The starting design is a 63-residue helical minibinder that lays its first and third helices against ribonuclease VapC from Intrasporangiaceae. All structures and effects described here come from a prediction model, not from measurement, and real binding may differ.

Target sequence: MIVLDASALVDVLVDAPTRLSIEEHLRSADEVLAPELLLIEAASALWRLQRGDLLTEADASEGVSALQRFPVTLVSHDLLLDHAWQLRHSHRITDAFYVALAAHLRVPLLTTDYRLARGVAGVSVISIA

Starting design: HLTKPEQAEEFIELMRAYARERGASEEDIERAVEEALEVFAETGNVERAKMELFDGVLDILFQ

Predicted structure:
Amino acid sequence: MIVLDASALVDVLVDAPTRLSIEEHLRSADEVLAPELLLIEAASALWRLQRGDLLTEADASEGVSALQRFPVTLVSHDLLLDHAWQLRHSHRITDAFYVALAAHLRVPLLTTDYRLARGVAGVSVISIA
Amino acid sequence: HLTKPEQAEEFIELMRAYARERGASEEDIERAVEEALEVFAETGNVERAKMELFDGVLDILFQ
């Protein structure tokens, strides 16, 4: 099993140079999981890329369509909130949900975000550059 | 309430429709489905097969 961060998912959805490396990890995992907020963060990132002229409107809309079809098991936030709250001094609260899930399941966290790669005690982080 | 085989069939039909709407050829769609079914035959794992199909469809659309 693997926990997927929104940064890595967005790279898949927009065909970033990192896509194939991320997909290798996703295909080798028996299941891909994330907190429910994955959808919000991925959509927010696609909108930011469109506003910044890094994606066309069509490509951003296609990214959202692919996001809706992405085979991921979404974990309810109420199962993660207590642990995520305990992590608030070490992580942004949104990141803490991904860290809490990965720690609970004892599985790697897949990300392209250097912020997550540096500071996660007790969680294996797969950082794609 | 769907069983795992029914969930897999539902996902296959979802991805066929998605790829077709985006202009993929029926030949390319069928090849992606066949590759995903091979992963299921080799592993017995529905979630790995779904991921293989998703990635295969994205490969078609990003051509």

On the binder's first helix, Phe11 touches the target's Pro71, while Leu14, Met15 and Tyr18 gather around its Arg69, and Arg22 pairs with its Glu62. On the third helix, Met51 and Phe54 cover a largely nonpolar target patch that includes Leu26, Val32, Ala66, Phe70 and Pro71. Charged target residues border this patch: Asp30 and Glu31 at one end, and Arg19, Glu23 and Arg27 toward the other.

The first candidate carries L58A, and predicted binding deteriorates sharply. The binder's Leu58 only grazes the target's Val12, Arg19, Glu23 and Ala66, yet with alanine the model finds no convincing way to dock it. Such light contacts hardly explain the loss; leucine may fill space at the interface or support the binder's own fold.

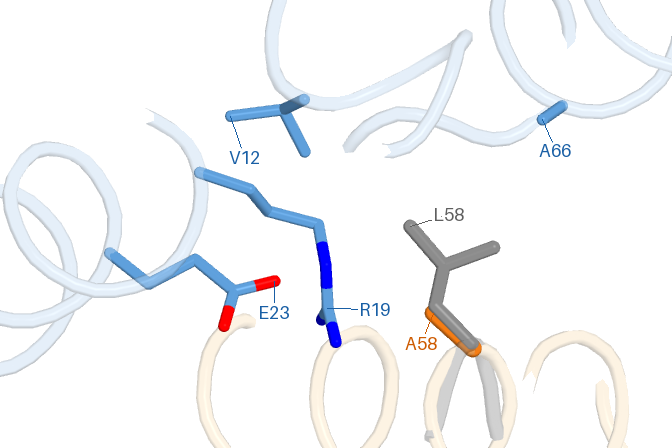
L58A laid onto the earlier pose near target Val12, Arg19, Glu23 and Ala66, with the old side chain gray, the new one orange and the target's residues blue. Each close-up shows one of several predicted models, with close polar atoms joined by dashes; the text counts only contacts that most of the models share.

When P5E is introduced, the modelled complex is tighter. Neither proline nor glutamate at this first-helix position keeps contact with the target. Elsewhere, the binder's Arg48 shifts its hydrogen bond from the backbone of target Arg27 to that of Ser28. The benefit seems indirect, and the contacts do not establish its cause. This candidate becomes the working design.

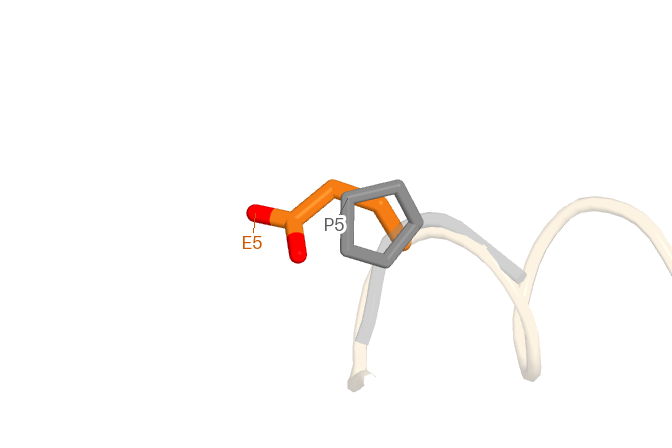
P5E, with no target residue near enough to draw.

Carrying K50E, the binder is predicted to be much weaker than the working design. Lys50, on the third helix, rests against the target's Pro71, but the glutamate version has no reliable docked position. A new negative charge may be unwelcome near the binder's own Glu47 and the target's acidic Asp30 and Glu31. Lysine stays.

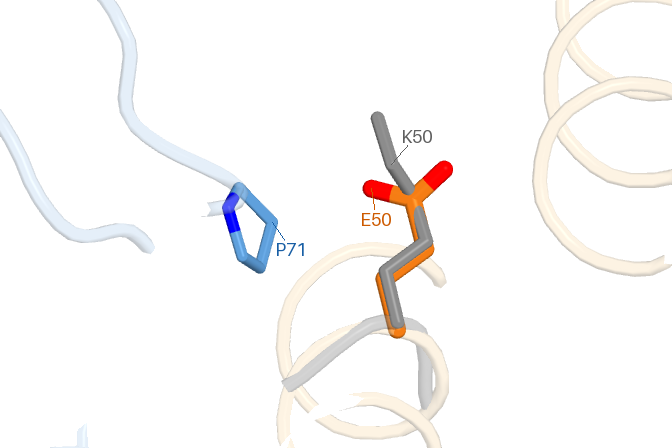
K50E placed on the earlier pose beside target Pro71.

Predicted binding after E35K/D55F improves. Position 35, on the second helix, stays clear of the target. The binder's Asp55 forms a salt bridge with target Arg27 but also sits close to the like charge of Glu23. Phenylalanine gives up both interactions and lies against Val12, Leu26, Glu23 and Arg27, while the binder's Met51 loses touch with Arg27. Less repulsion and more nonpolar burial plausibly explain the gain, although the two replacements are not tested apart. Both enter the working design.

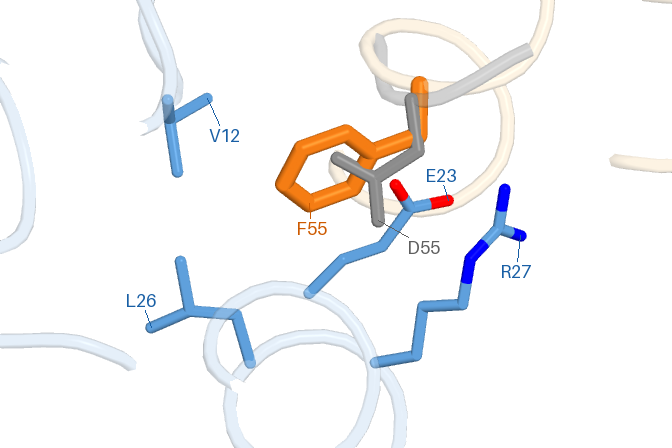
D55F among target Val12, Glu23, Leu26 and Arg27.

With M51D/E52A/F54L, the complex is expected to be far weaker, and it no longer settles into a credible arrangement. In the working design, Met51 reaches the target's Leu26, Val32, Phe70 and Pro71, Glu52 pairs with Arg27, and Phe54 covers Ala66, Arg69, Phe70 and Pro71. The candidate puts a charge on a greasy surface, removes a salt bridge and trades a ring for a smaller side chain. Any of these could contribute, and none is kept.

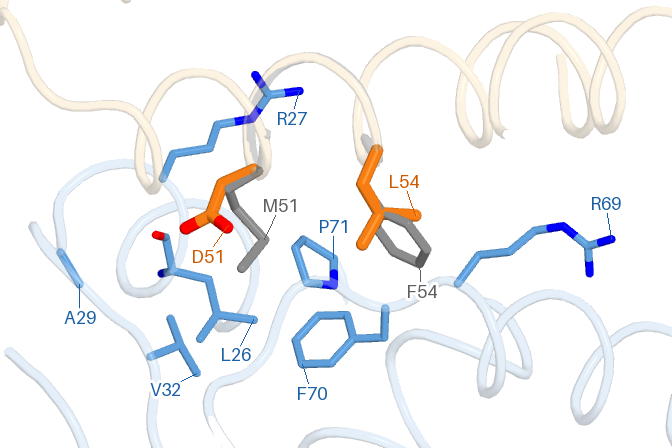
M51D and F54L on the earlier pose, with target Leu26, Val32, Arg69, Phe70 and Pro71 among the residues drawn.

Carrying A17E, the binder is predicted to hold the target about as well as the working design does. This first-helix position makes no lasting target contact with either side chain, which probably explains why it tolerates a charge. Alanine remains.

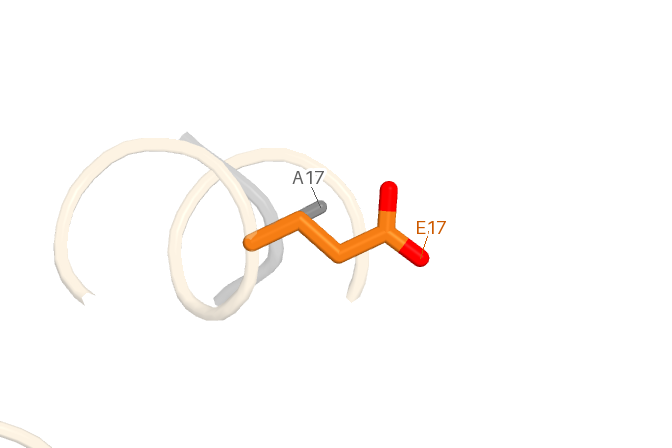
A17E, with no target residue within drawing range.

Computed binding after F54Y remains comparable. Tyrosine preserves the ring's contacts with target Ala66, Arg69, Phe70 and Pro71 and adds a hydrogen bond to the Ala66 backbone. An extra hydrogen bond need not pay off, since a hydroxyl gives up water to make it. The working design keeps phenylalanine.

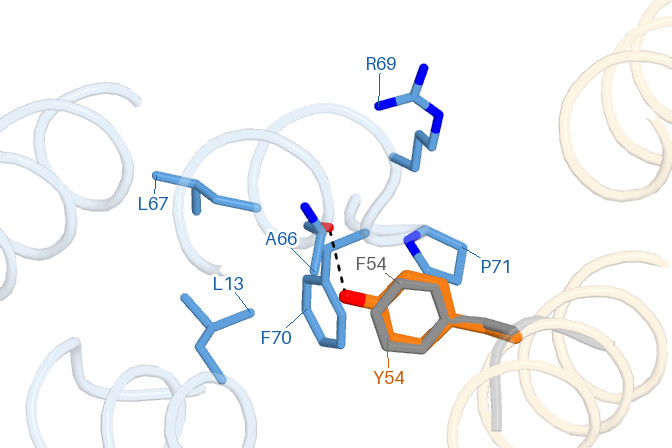
F54Y beside target Ala66, Arg69, Phe70 and Pro71.

When F62L is introduced, the modelled complex is essentially no different. Near the end of the binder's third helix, Phe62 lies against target Asp15 and Arg19, whereas leucine reaches only Asp15. The ring's contact with Arg19 therefore appears dispensable, but the replacement offers no advantage and is set aside.

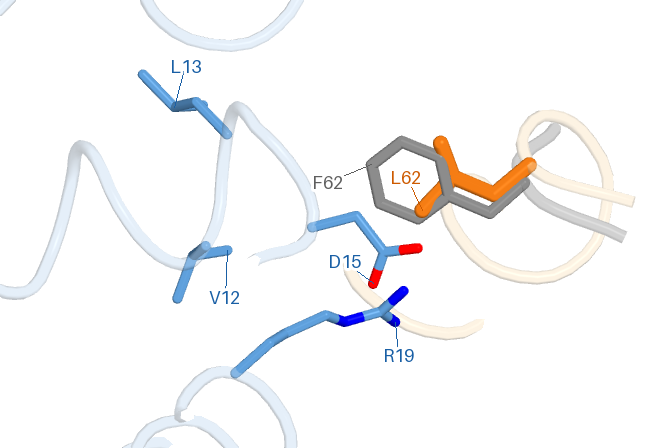
F62L near target Val12, Leu13, Asp15 and Arg19.

Carrying K50L, the binder is expected to match the working design. Leucine only brushes the target's Pro71, and the binder's Glu47 now sits near the like charge of target Glu31. Set beside K50E, this suggests that the earlier failure comes from introducing an acid more than from losing a positive charge. Lys50 is retained.

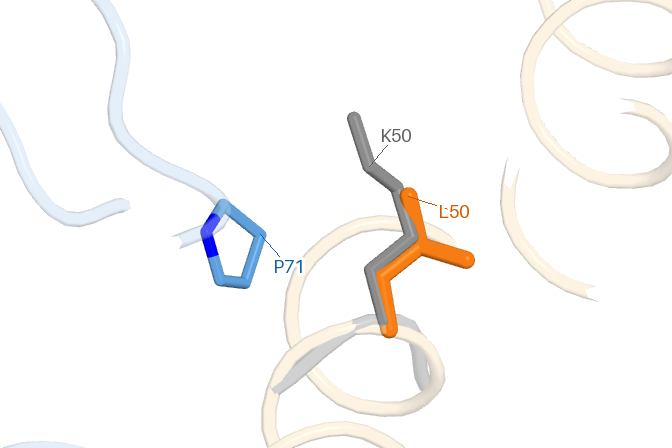
K50L next to target Pro71.

Predicted binding after S25K/D28E is little changed. Binder position 25 lies in a loop and position 28 on the second helix, and neither engages the target before or after. The pair is not carried forward.

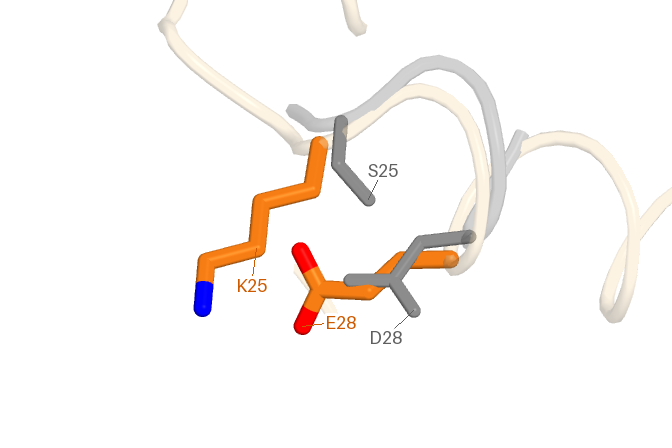
S25K and D28E, with no target residue close enough to show.

When N45Q/R48W/F62H is introduced, the computed complex is weaker. The binder's Asn45, in the loop before the third helix, hydrogen-bonds to the backbone of target Asp30; the longer glutamine does not. Trp48 still touches Ala29 and Asp30 and bonds to the Ala29 backbone, but it cannot reproduce arginine's salt bridge with Asp30. His62 keeps the contact with target Asp15 and hydrogen-bonds to Arg19, while the binder's Glu47 slips off Glu31. Losing two polar links to Asp30 is a likely cause, though the blame cannot be divided. The working design stands.

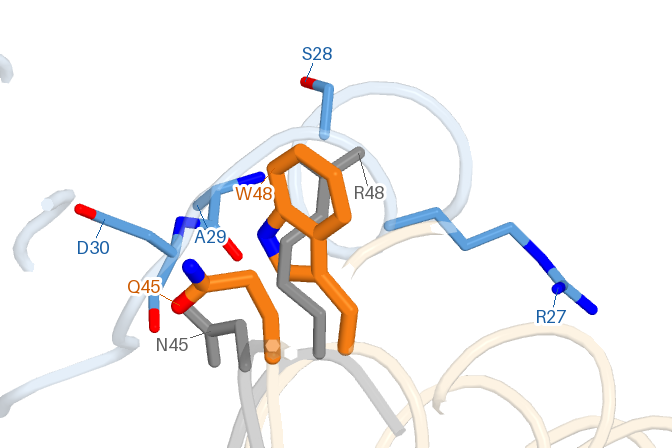
N45Q and R48W beside target Arg27, Ser28, Ala29 and Asp30.

Carrying G56R, the binder is predicted to be neither stronger nor weaker. Gly56, on the third helix, scarcely meets target Arg27, and arginine brings a like charge close to it. The flexible side chain may keep that repulsion small, or its better helix propensity may compensate. Glycine stays.

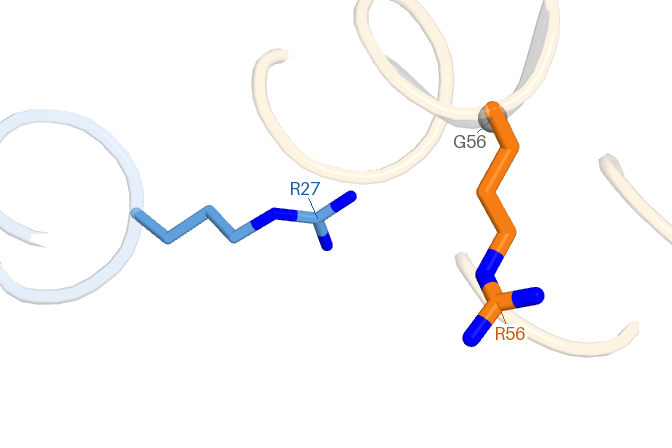
G56R near target Arg27.

Modelled binding after D28E/A49F/D59N improves. Binder positions 28 and 49 make no steady target contact in either form. Asp59, on the third helix, forms salt bridges with target Arg19 and Arg27 but lies close to Glu23. Neutral asparagine can both donate and accept hydrogen bonds, and it bonds to Arg19 and Glu23 alike. The binder's Met51 also regains Arg27, while its Tyr18 loses a hydrogen bond to target Glu62. Relief of repulsion is an attractive explanation, but Phe49 could help indirectly, for instance through the fold. All three replacements join the working design.

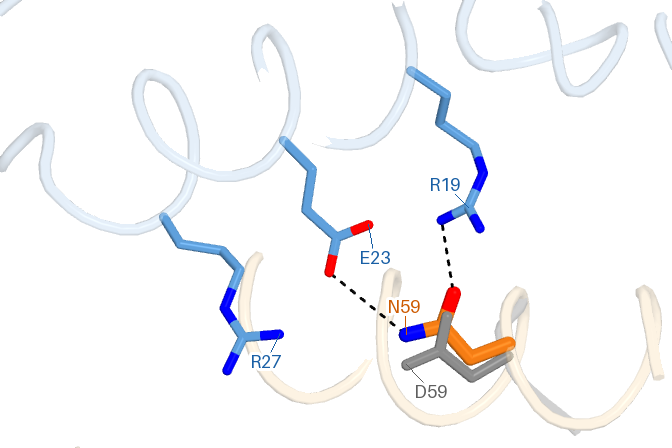
D59N among target Arg19, Glu23 and Arg27.

With E47T/K50R/F62V, the complex is predicted to be weaker. Where the binder's Glu47 simply touches target Glu31, threonine hydrogen-bonds to it and also reaches Asp30. Arg50 rests on Pro71 as lysine does. Val62, however, loses target Asp15 and hardly reaches Arg19. The binder's Tyr18 recovers its bond to Glu62, but Asn59 loses its bond to Glu23. The losses near the end of the third helix may outweigh the gains, especially as β-branched valine suits helices poorly. None of the three is adopted.

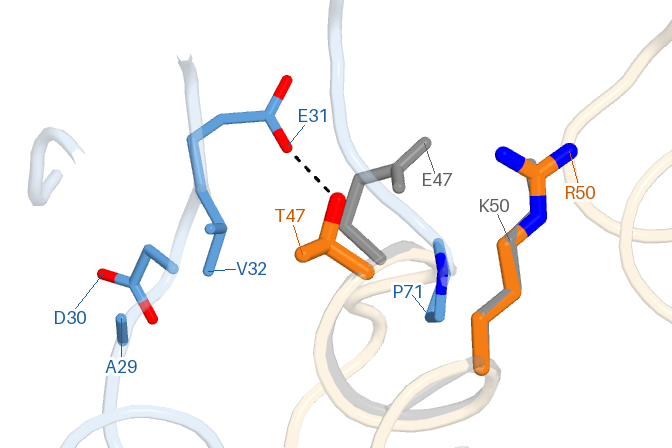
E47T and K50R with target Ala29, Asp30, Glu31, Val32 and Pro71.

Carrying N45F/N59D, the binder is expected to be weaker than the working design. Phe45 leans on target Asp30 without asparagine's backbone hydrogen bond. Asp59 restores the salt bridges to Arg19 and Arg27, along with the unfavorable approach to Glu23. Elsewhere on the binder, Tyr18 bonds to Glu62, Glu47 nears the like charge of Glu31, and Met51 leaves Arg27. The result fits a preference for asparagine at both positions without separating their effects, and both asparagines stay.

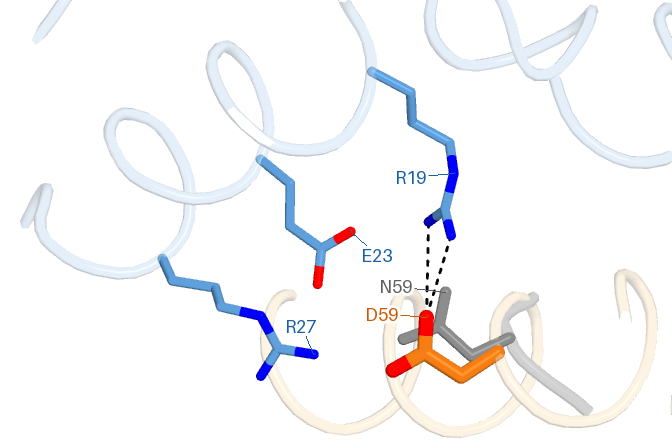
N59D beside target Arg19, Glu23 and Arg27.

Predicted binding after L14K/F55E/L58D deteriorates severely, and no dependable docking emerges. Three nonpolar binder residues become charged. Lysine replaces a leucine that rests on the positive target Arg69, glutamate replaces the ring beside Val12, Leu26 and Glu23, and aspartate replaces the leucine near Val12 and Ala66. Repulsion and the cost of burying charges probably combine, and the candidate is dropped.

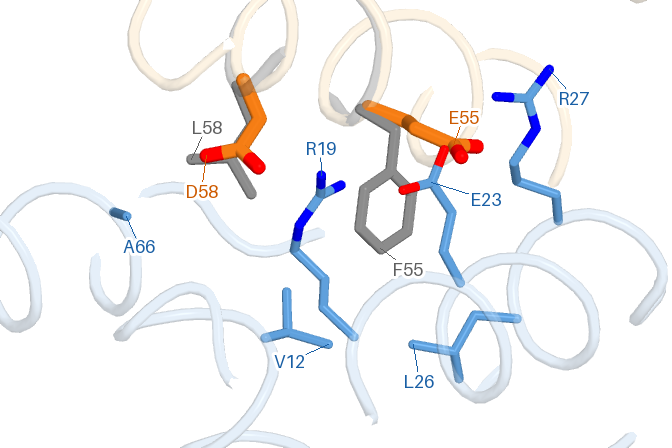
F55E and L58D on the earlier pose, near target Val12, Arg19, Glu23, Leu26, Arg27 and Ala66.

The best design overall carries P5E/D28E/E35K/A49F/D55F/D59N. It is predicted to bind far better than the starting design, and its interface is modelled with confidence.

Final design: HLTKEEQAEEFIELMRAYARERGASEEEIERAVEKALEVFAETGNVERFKMELFFGVLNILFQ

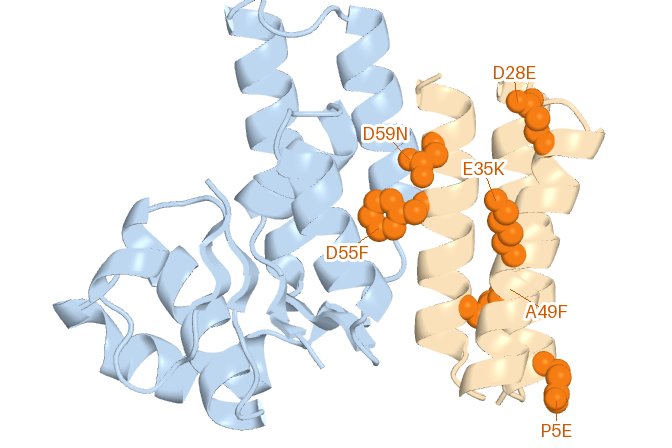
The whole final complex, with the target pale blue, the binder pale orange and the side chains that differ from the start shown as orange spheres.

For this target, the predictions favor a nonpolar stripe along the binder's third helix: methionine at 51, an aromatic ring at 54 (phenylalanine or tyrosine), phenylalanine at 55 and leucine at 58. The first helix supports it with Phe11 on the target's Pro71 and with Leu14, Met15 and Tyr18 around its Arg69. At the rim, the favored designs keep Asn45 and Arg48 directed at target Asp30, Arg22 paired with Glu62, and Glu52 paired with Arg27. Where the target mixes charges, around Arg19, Glu23 and Arg27, they use neutral side chains, with asparagine at 59. Lysine or leucine serves at binder position 50, and phenylalanine or leucine at 62.

The predictions disfavor an acid at 50 and shrinking Leu58 to alanine. On the evidence of combined replacements, they also argue against charges in the nonpolar stripe and against giving up the polar links to the target's Asp30.